# Editing a nanobody against thrombospondin type-1 domain-containing protein 7A

The target was thrombospondin type-1 domain-containing protein 7A from Clupeocephala, possibly a single domain of it.

Target sequence: MRSLCTPRDLPPTVQSCVLPKDCQVTDWSEWAACSKACVDPASPVGRRARSRRVLQFPVGEGAECAALEESEACEPQGEGVPPCST

Starting nanobody (both chains numbered sequentially): QVQLQESGGGLVQAGGSLRLSCAASGSISSIDAMGWYRQAPGKEREFVAGIYSDGSTQYADSVKGRFTISRDNDTVYLQMNSLKPEDTAVYYCAAVTPSRRGSGYATMYWGQGTQVTVSS

All structures and binding effects here were computed, and none was tested experimentally.

## S53T/Y105S

This candidate ranked worse than the starting design, the initial incumbent. Binder S53 in CDR2 had grazed target R53, while Y105 in CDR3 had rested against target E64. The candidate had no reliable pose. Losing the aromatic surface may have mattered, but the edits were not tested separately.

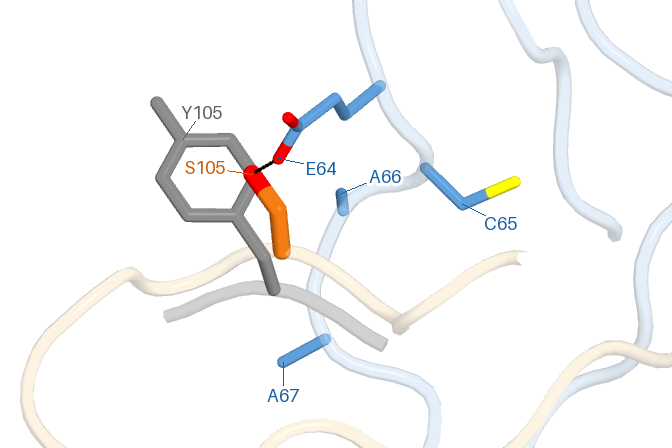
Y105S near target E64, C65, A66 and A67, with the old side chain gray, the new one orange and target residues blue. These views use one predicted model apiece and draw its polar contacts as dashes; only those that persist from model to model count as bonds in the text.

## V96W

The predicted effect of V96W in CDR3 was negative. Valine had contacted the hydrophobic target residues V54 and F57, but with tryptophan the nanobody could not be placed confidently. The indole was probably too bulky for the space.

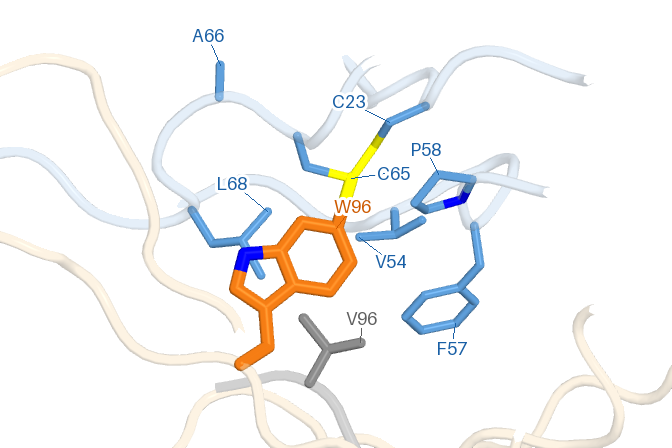
V96W among target residues including V54, F57, C65 and L68.

## V96I

V96I ranked far better and became the incumbent. Isoleucine kept valine's contacts with target V54 and F57 and also reached C65. One extra carbon plausibly filled room that tryptophan would overfill.

Elsewhere, binder D32 gained contact with target V54. The gain in rank came despite binder D54 losing its salt bridge to target R53, and binder M108 its contact with target P58.

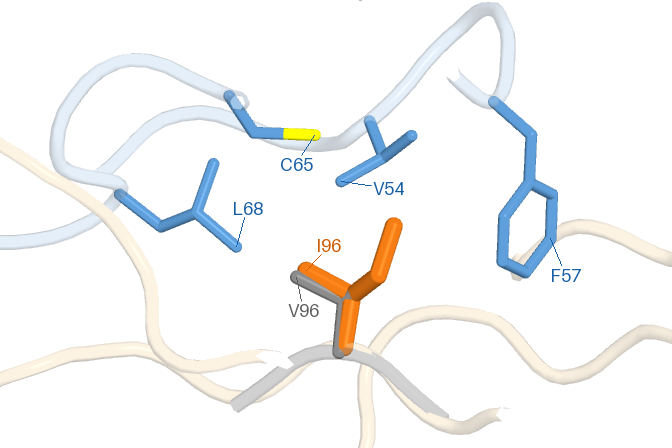
V96I beside target V54, F57, C65 and L68.

## G35I

By the model, G35I in CDR1 was much less likely to bind. Glycine had lain at the edge of contact with target F57, and isoleucine left no dependable pose. The absence of a side chain may have been what made room for the target's ring.

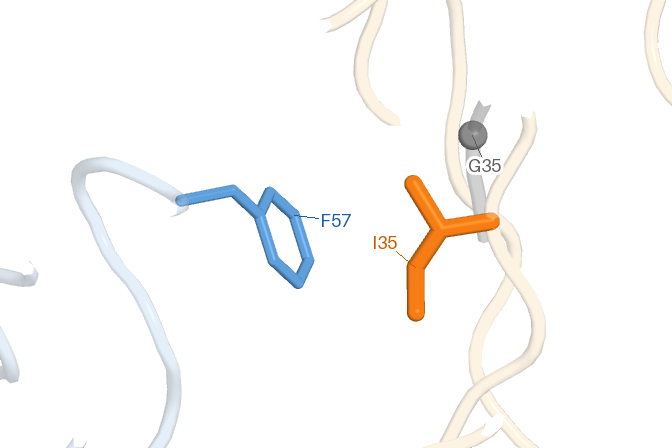
G35I beside target F57.

## A33I

The predicted effect of A33I, also in CDR1, was strongly negative. Alanine's methyl group had already met target V54 and F57, and the larger residue gave no convincing complex. Even a hydrophobic partner can reject added bulk, and this spot was probably full.

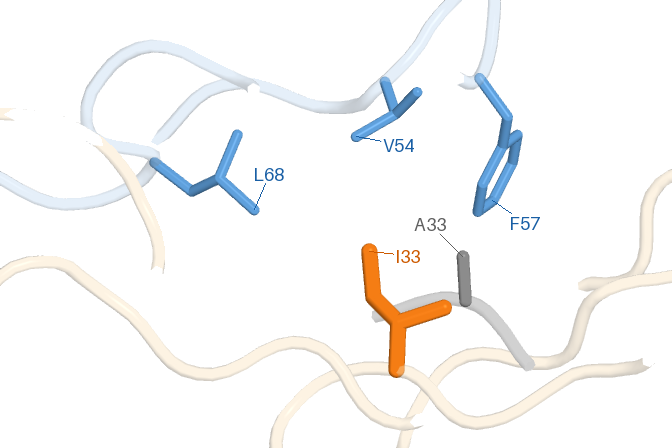
A33I near target V54, F57 and L68.

## Y52L

Y52L in CDR2 ranked better and was carried forward. In the incumbent, tyrosine had contacted target V54, L55, Q56 and F57 and hydrogen-bonded to the F57 backbone. Leucine gave up that bond and Q56 but kept the hydrophobic partners.

Binder Q58 now formed hydrogen bonds to the backbone of target L55 and F57, so the smaller nonpolar residue may have let its neighbor approach. Binder M108 regained target P58, while binder Y37 and M108 lost target F57, and binder P98 lost target E69.

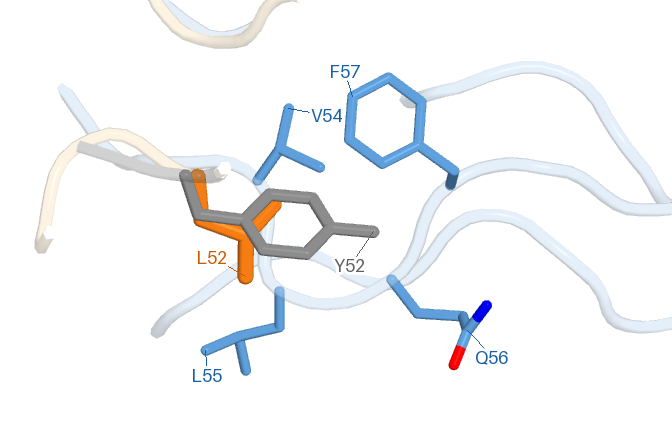
Y52L against target V54, L55, Q56 and F57.

## R101S

R101S in CDR3 ranked about level with the incumbent and was not kept. Arginine had sat near the like-charged target R47, whereas serine made no persistent contact. Any repulsion it relieved was apparently unimportant.

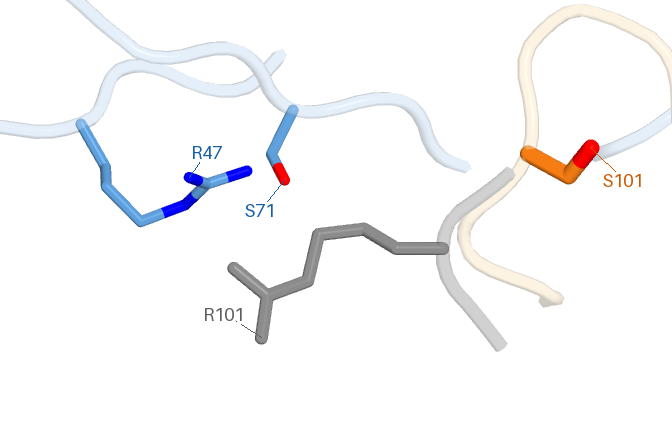
R101S near target R47 and S71.

## D32Y

D32Y in CDR1 made the nanobody much less likely to bind, by the model. Aspartate had contacted target R53 and L68 and hydrogen-bonded to the V54 backbone. Tyrosine lay against target R52 and L68 and lacked that bond. Binder P98 recovered target E69, but this did not offset what looked like the loss of a short polar anchor.

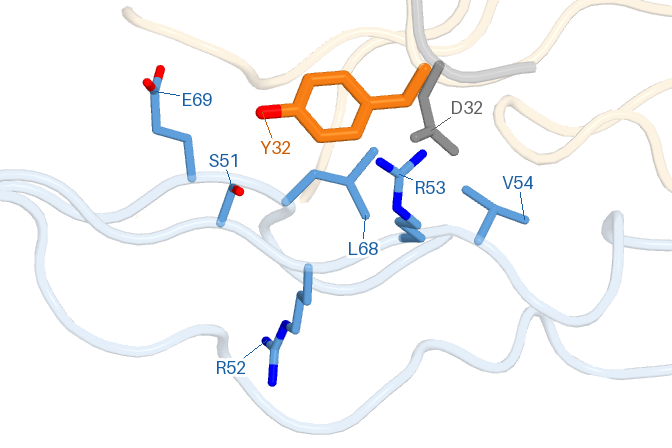
D32Y near target R52, R53, V54 and L68.

## T97A/G104P

The predicted effect of these CDR3 edits was positive, and both entered the incumbent. Binder residue 97 only brushed target L68 before and after, and residue 104 kept its backbone hydrogen bond to the target A67 backbone. Binder P98, however, regained contact with target E69. The loop may have settled differently, though neither edit could be credited alone.

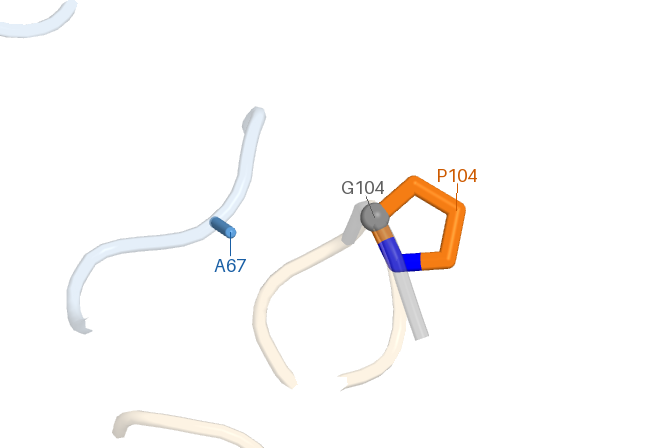
G104P beside target A67.

## I51W

I51W in CDR2 left the ranking essentially unchanged and was set aside. Both residues made only marginal contact with target F57, although binder A33 lost its contact with target V54. This side chain probably pointed away from the interface.

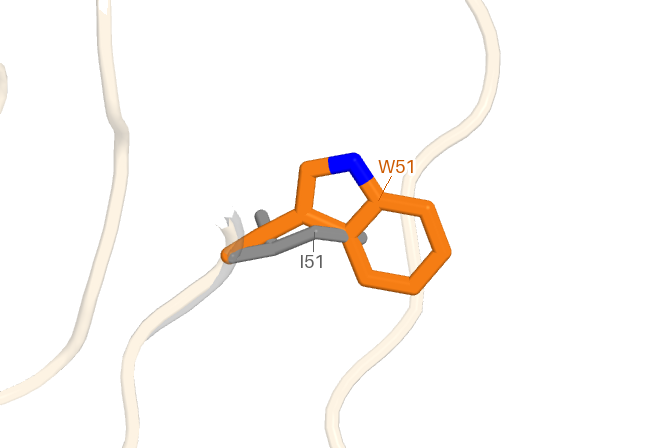
I51W, with no target residue close enough to be drawn.

## Q58M/A106Q

This candidate ranked far worse. Binder Q58 in CDR2 had hydrogen-bonded to target Q56 and the backbone of L55 and F57. Binder A106 in CDR3 had touched target L68 and made a backbone hydrogen bond with C65.

No trustworthy pose remained. Methionine could not reproduce the amide's bonds, and glutamine may have crowded position 106, so either edit could have been responsible.

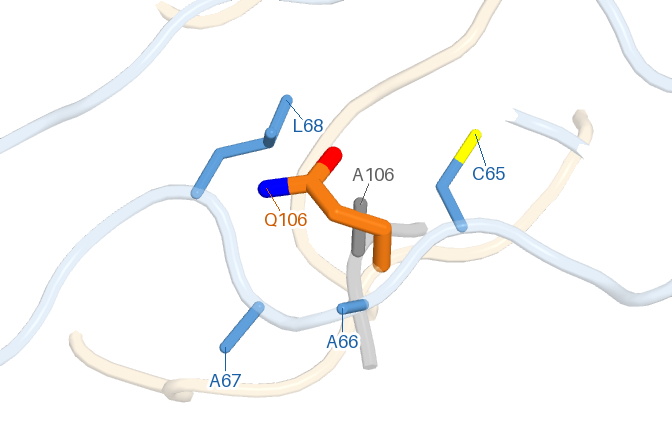
A106Q near target C65, A66, A67 and L68.

## D32S/Y105F

The predicted effect of D32S/Y105F was neutral, and the incumbent stayed. Binder S32 lost aspartate's salt bridge to target R53 and its contact with L68, but touched V54 and kept the hydrogen bond to its backbone. Binder F105 met target E64 as tyrosine had.

Read alongside D32Y, this suggested that small size and the bond to the backbone mattered more than charge at position 32. The hydroxyl at 105 seemed dispensable.

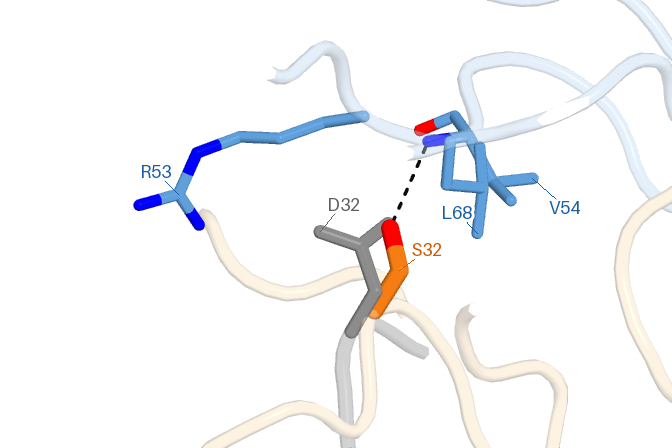
D32S near target R53, V54 and L68.

## I28T/T107E

By the model, this candidate was about as likely to bind as the incumbent, and it was not adopted. Neither binder position, 28 in CDR1 or 107 in CDR3, engaged the target consistently before or after, which probably explained the tolerance.

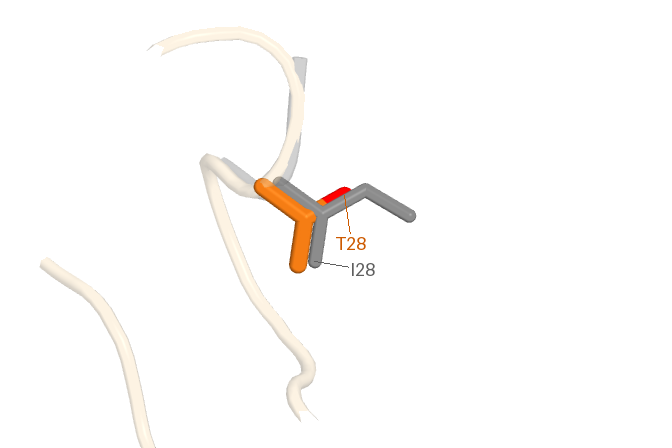
I28T, with no target residue near enough to appear.

## S53D/P104L

S53D/P104L ranked much the same and did not replace the incumbent. Binder D53 only skimmed target R53, as serine had, so the opposite charges made no salt bridge. Binder L104 preserved the backbone bond to target A67. Glycine, proline and leucine had now all supported that bond, and proline's rigidity appeared inessential.

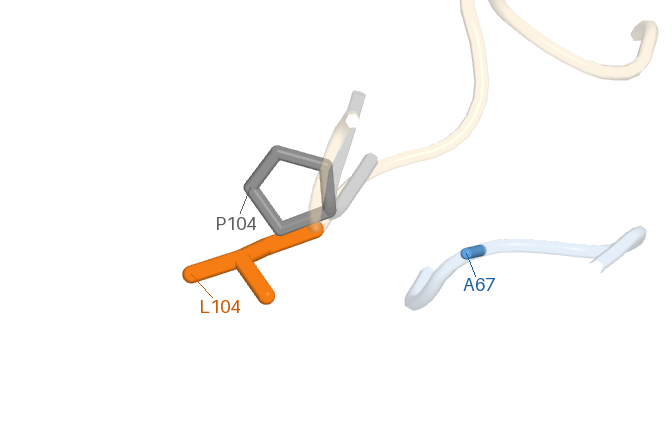
P104L beside target A67.

## L52D

The predicted effect of L52D was strongly negative. Leucine had nestled against target V54, L55 and F57, whereas aspartate yielded no reliable complex. Burying a carboxylate among nonpolar groups is costly, which would explain why tyrosine and leucine both suited this site better.

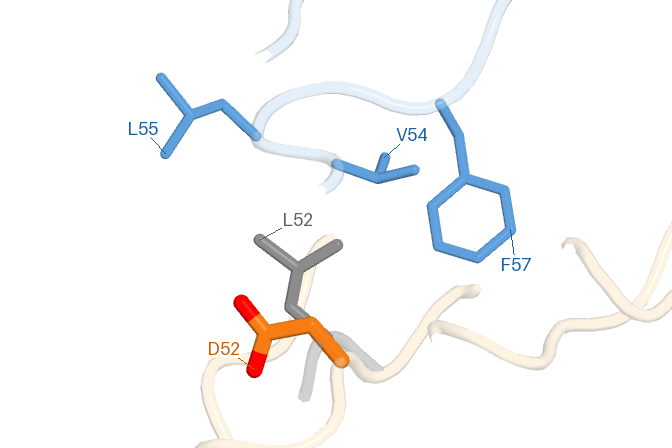
L52D laid onto the earlier design's pose, beside target V54, L55 and F57.

## G35F/Y105V

G35F/Y105V ranked far below the incumbent. Binder G35 had just reached target F57 and binder Y105 had contacted target E64, but the new pose was uncertain. Crowding at 35 would agree with G35I. Losing the ring at 105 could also have contributed, as in the earlier candidate carrying Y105S.

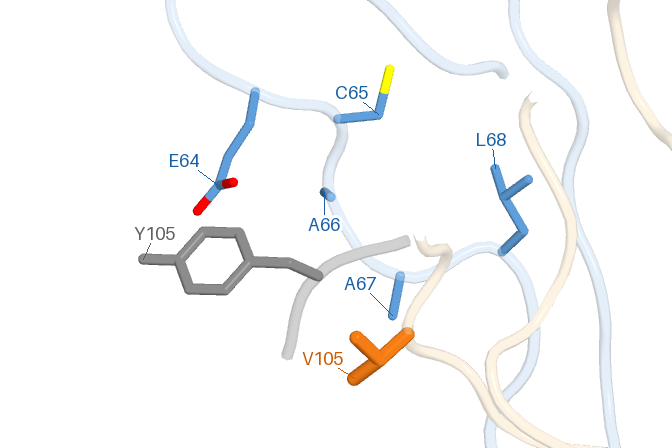
Y105V laid onto the earlier design's pose, near target E64 through L68.

## G50M

By the model, G50M in CDR2 was far less likely to bind. Like G35, this glycine had been in glancing contact with target F57, and adding a side chain left the binding mode unresolved. Methionine probably occupied space the target's ring needed.

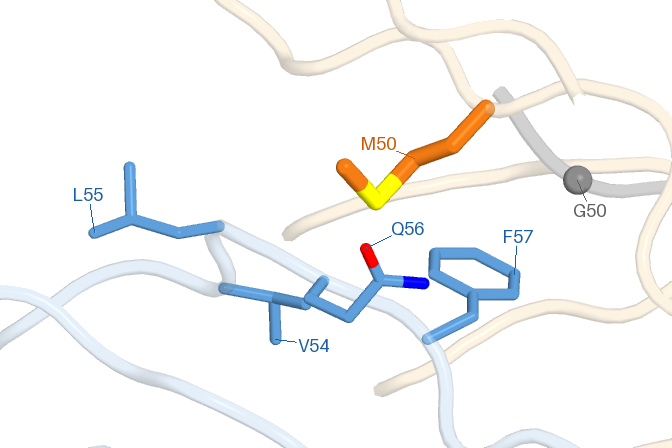
G50M near target V54, L55, Q56 and F57.

## M34F/A106Y

This pair ranked much worse. Binder M34 in CDR1 had scarcely met target F57, while binder A106 had lain against target L68 and bonded to the C65 backbone. No credible pose emerged. Both enlargements at 106 had fared badly, hinting at tight space, but each came with another edit. Phenylalanine could instead have disturbed the nanobody's core.

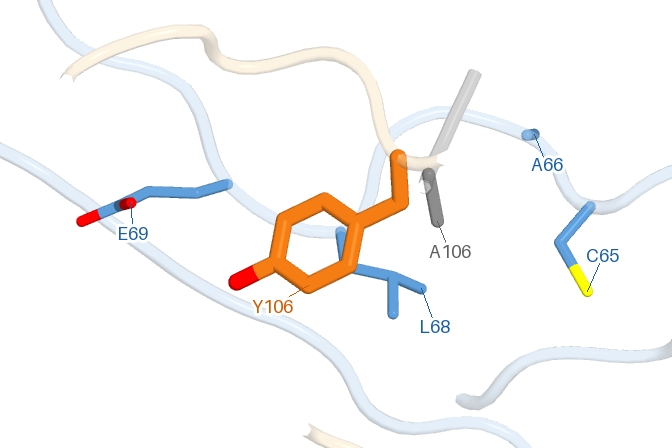
A106Y near target C65, A66, L68 and E69.

## The final design

The best design carried Y52L, V96I, T97A and G104P. It ranked far better than the start, and its predicted interface was moderately confident.

Final sequence: QVQLQESGGGLVQAGGSLRLSCAASGSISSIDAMGWYRQAPGKEREFVAGILSDGSTQYADSVKGRFTISRDNDTVYLQMNSLKPEDTAVYYCAAIAPSRRGSPYATMYWGQGTQVTVSS

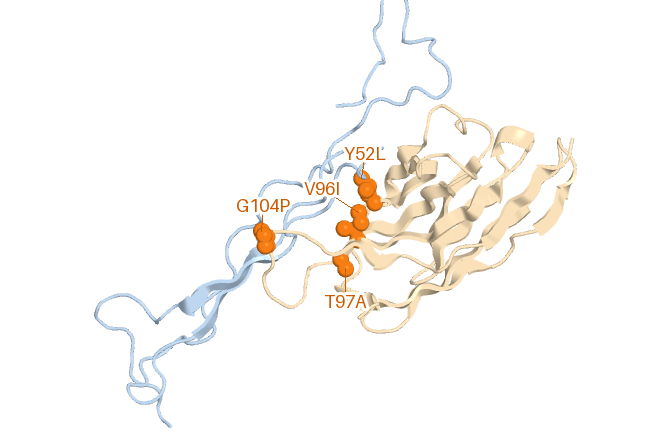
The final complex, with the target pale blue, the binder pale orange and side chains differing from the start as orange spheres.

## What the predictions favored

The interface centered on the target's hydrophobic V54, L55 and F57. The predictions favored medium-sized aliphatic side chains here, namely binder L52 and I96, with I96 also reaching target C65. They favored leaving binder A33, G35 and G50 small. Framework F47 contacted target F57 and V59, and framework Y37 bonded to the P58 backbone, though neither was varied.

Hydrogen bonds to the target's backbone surrounded this patch. A short polar residue at binder 32 served target V54, and binder Q58 served L55 and F57. The binder's backbone at 104 and 106 paired with target A67 and C65, while binder P98 met target L68 and E69. Keeping Q58, a small residue at 106 and an aromatic at 105 against target E64 looked prudent, although that evidence came from paired edits.

The predictions disfavored bulk at binder 32, 33, 35 and 50, tryptophan at 96 and aspartate at 52. Adjusting peripheral charges brought no predicted gain.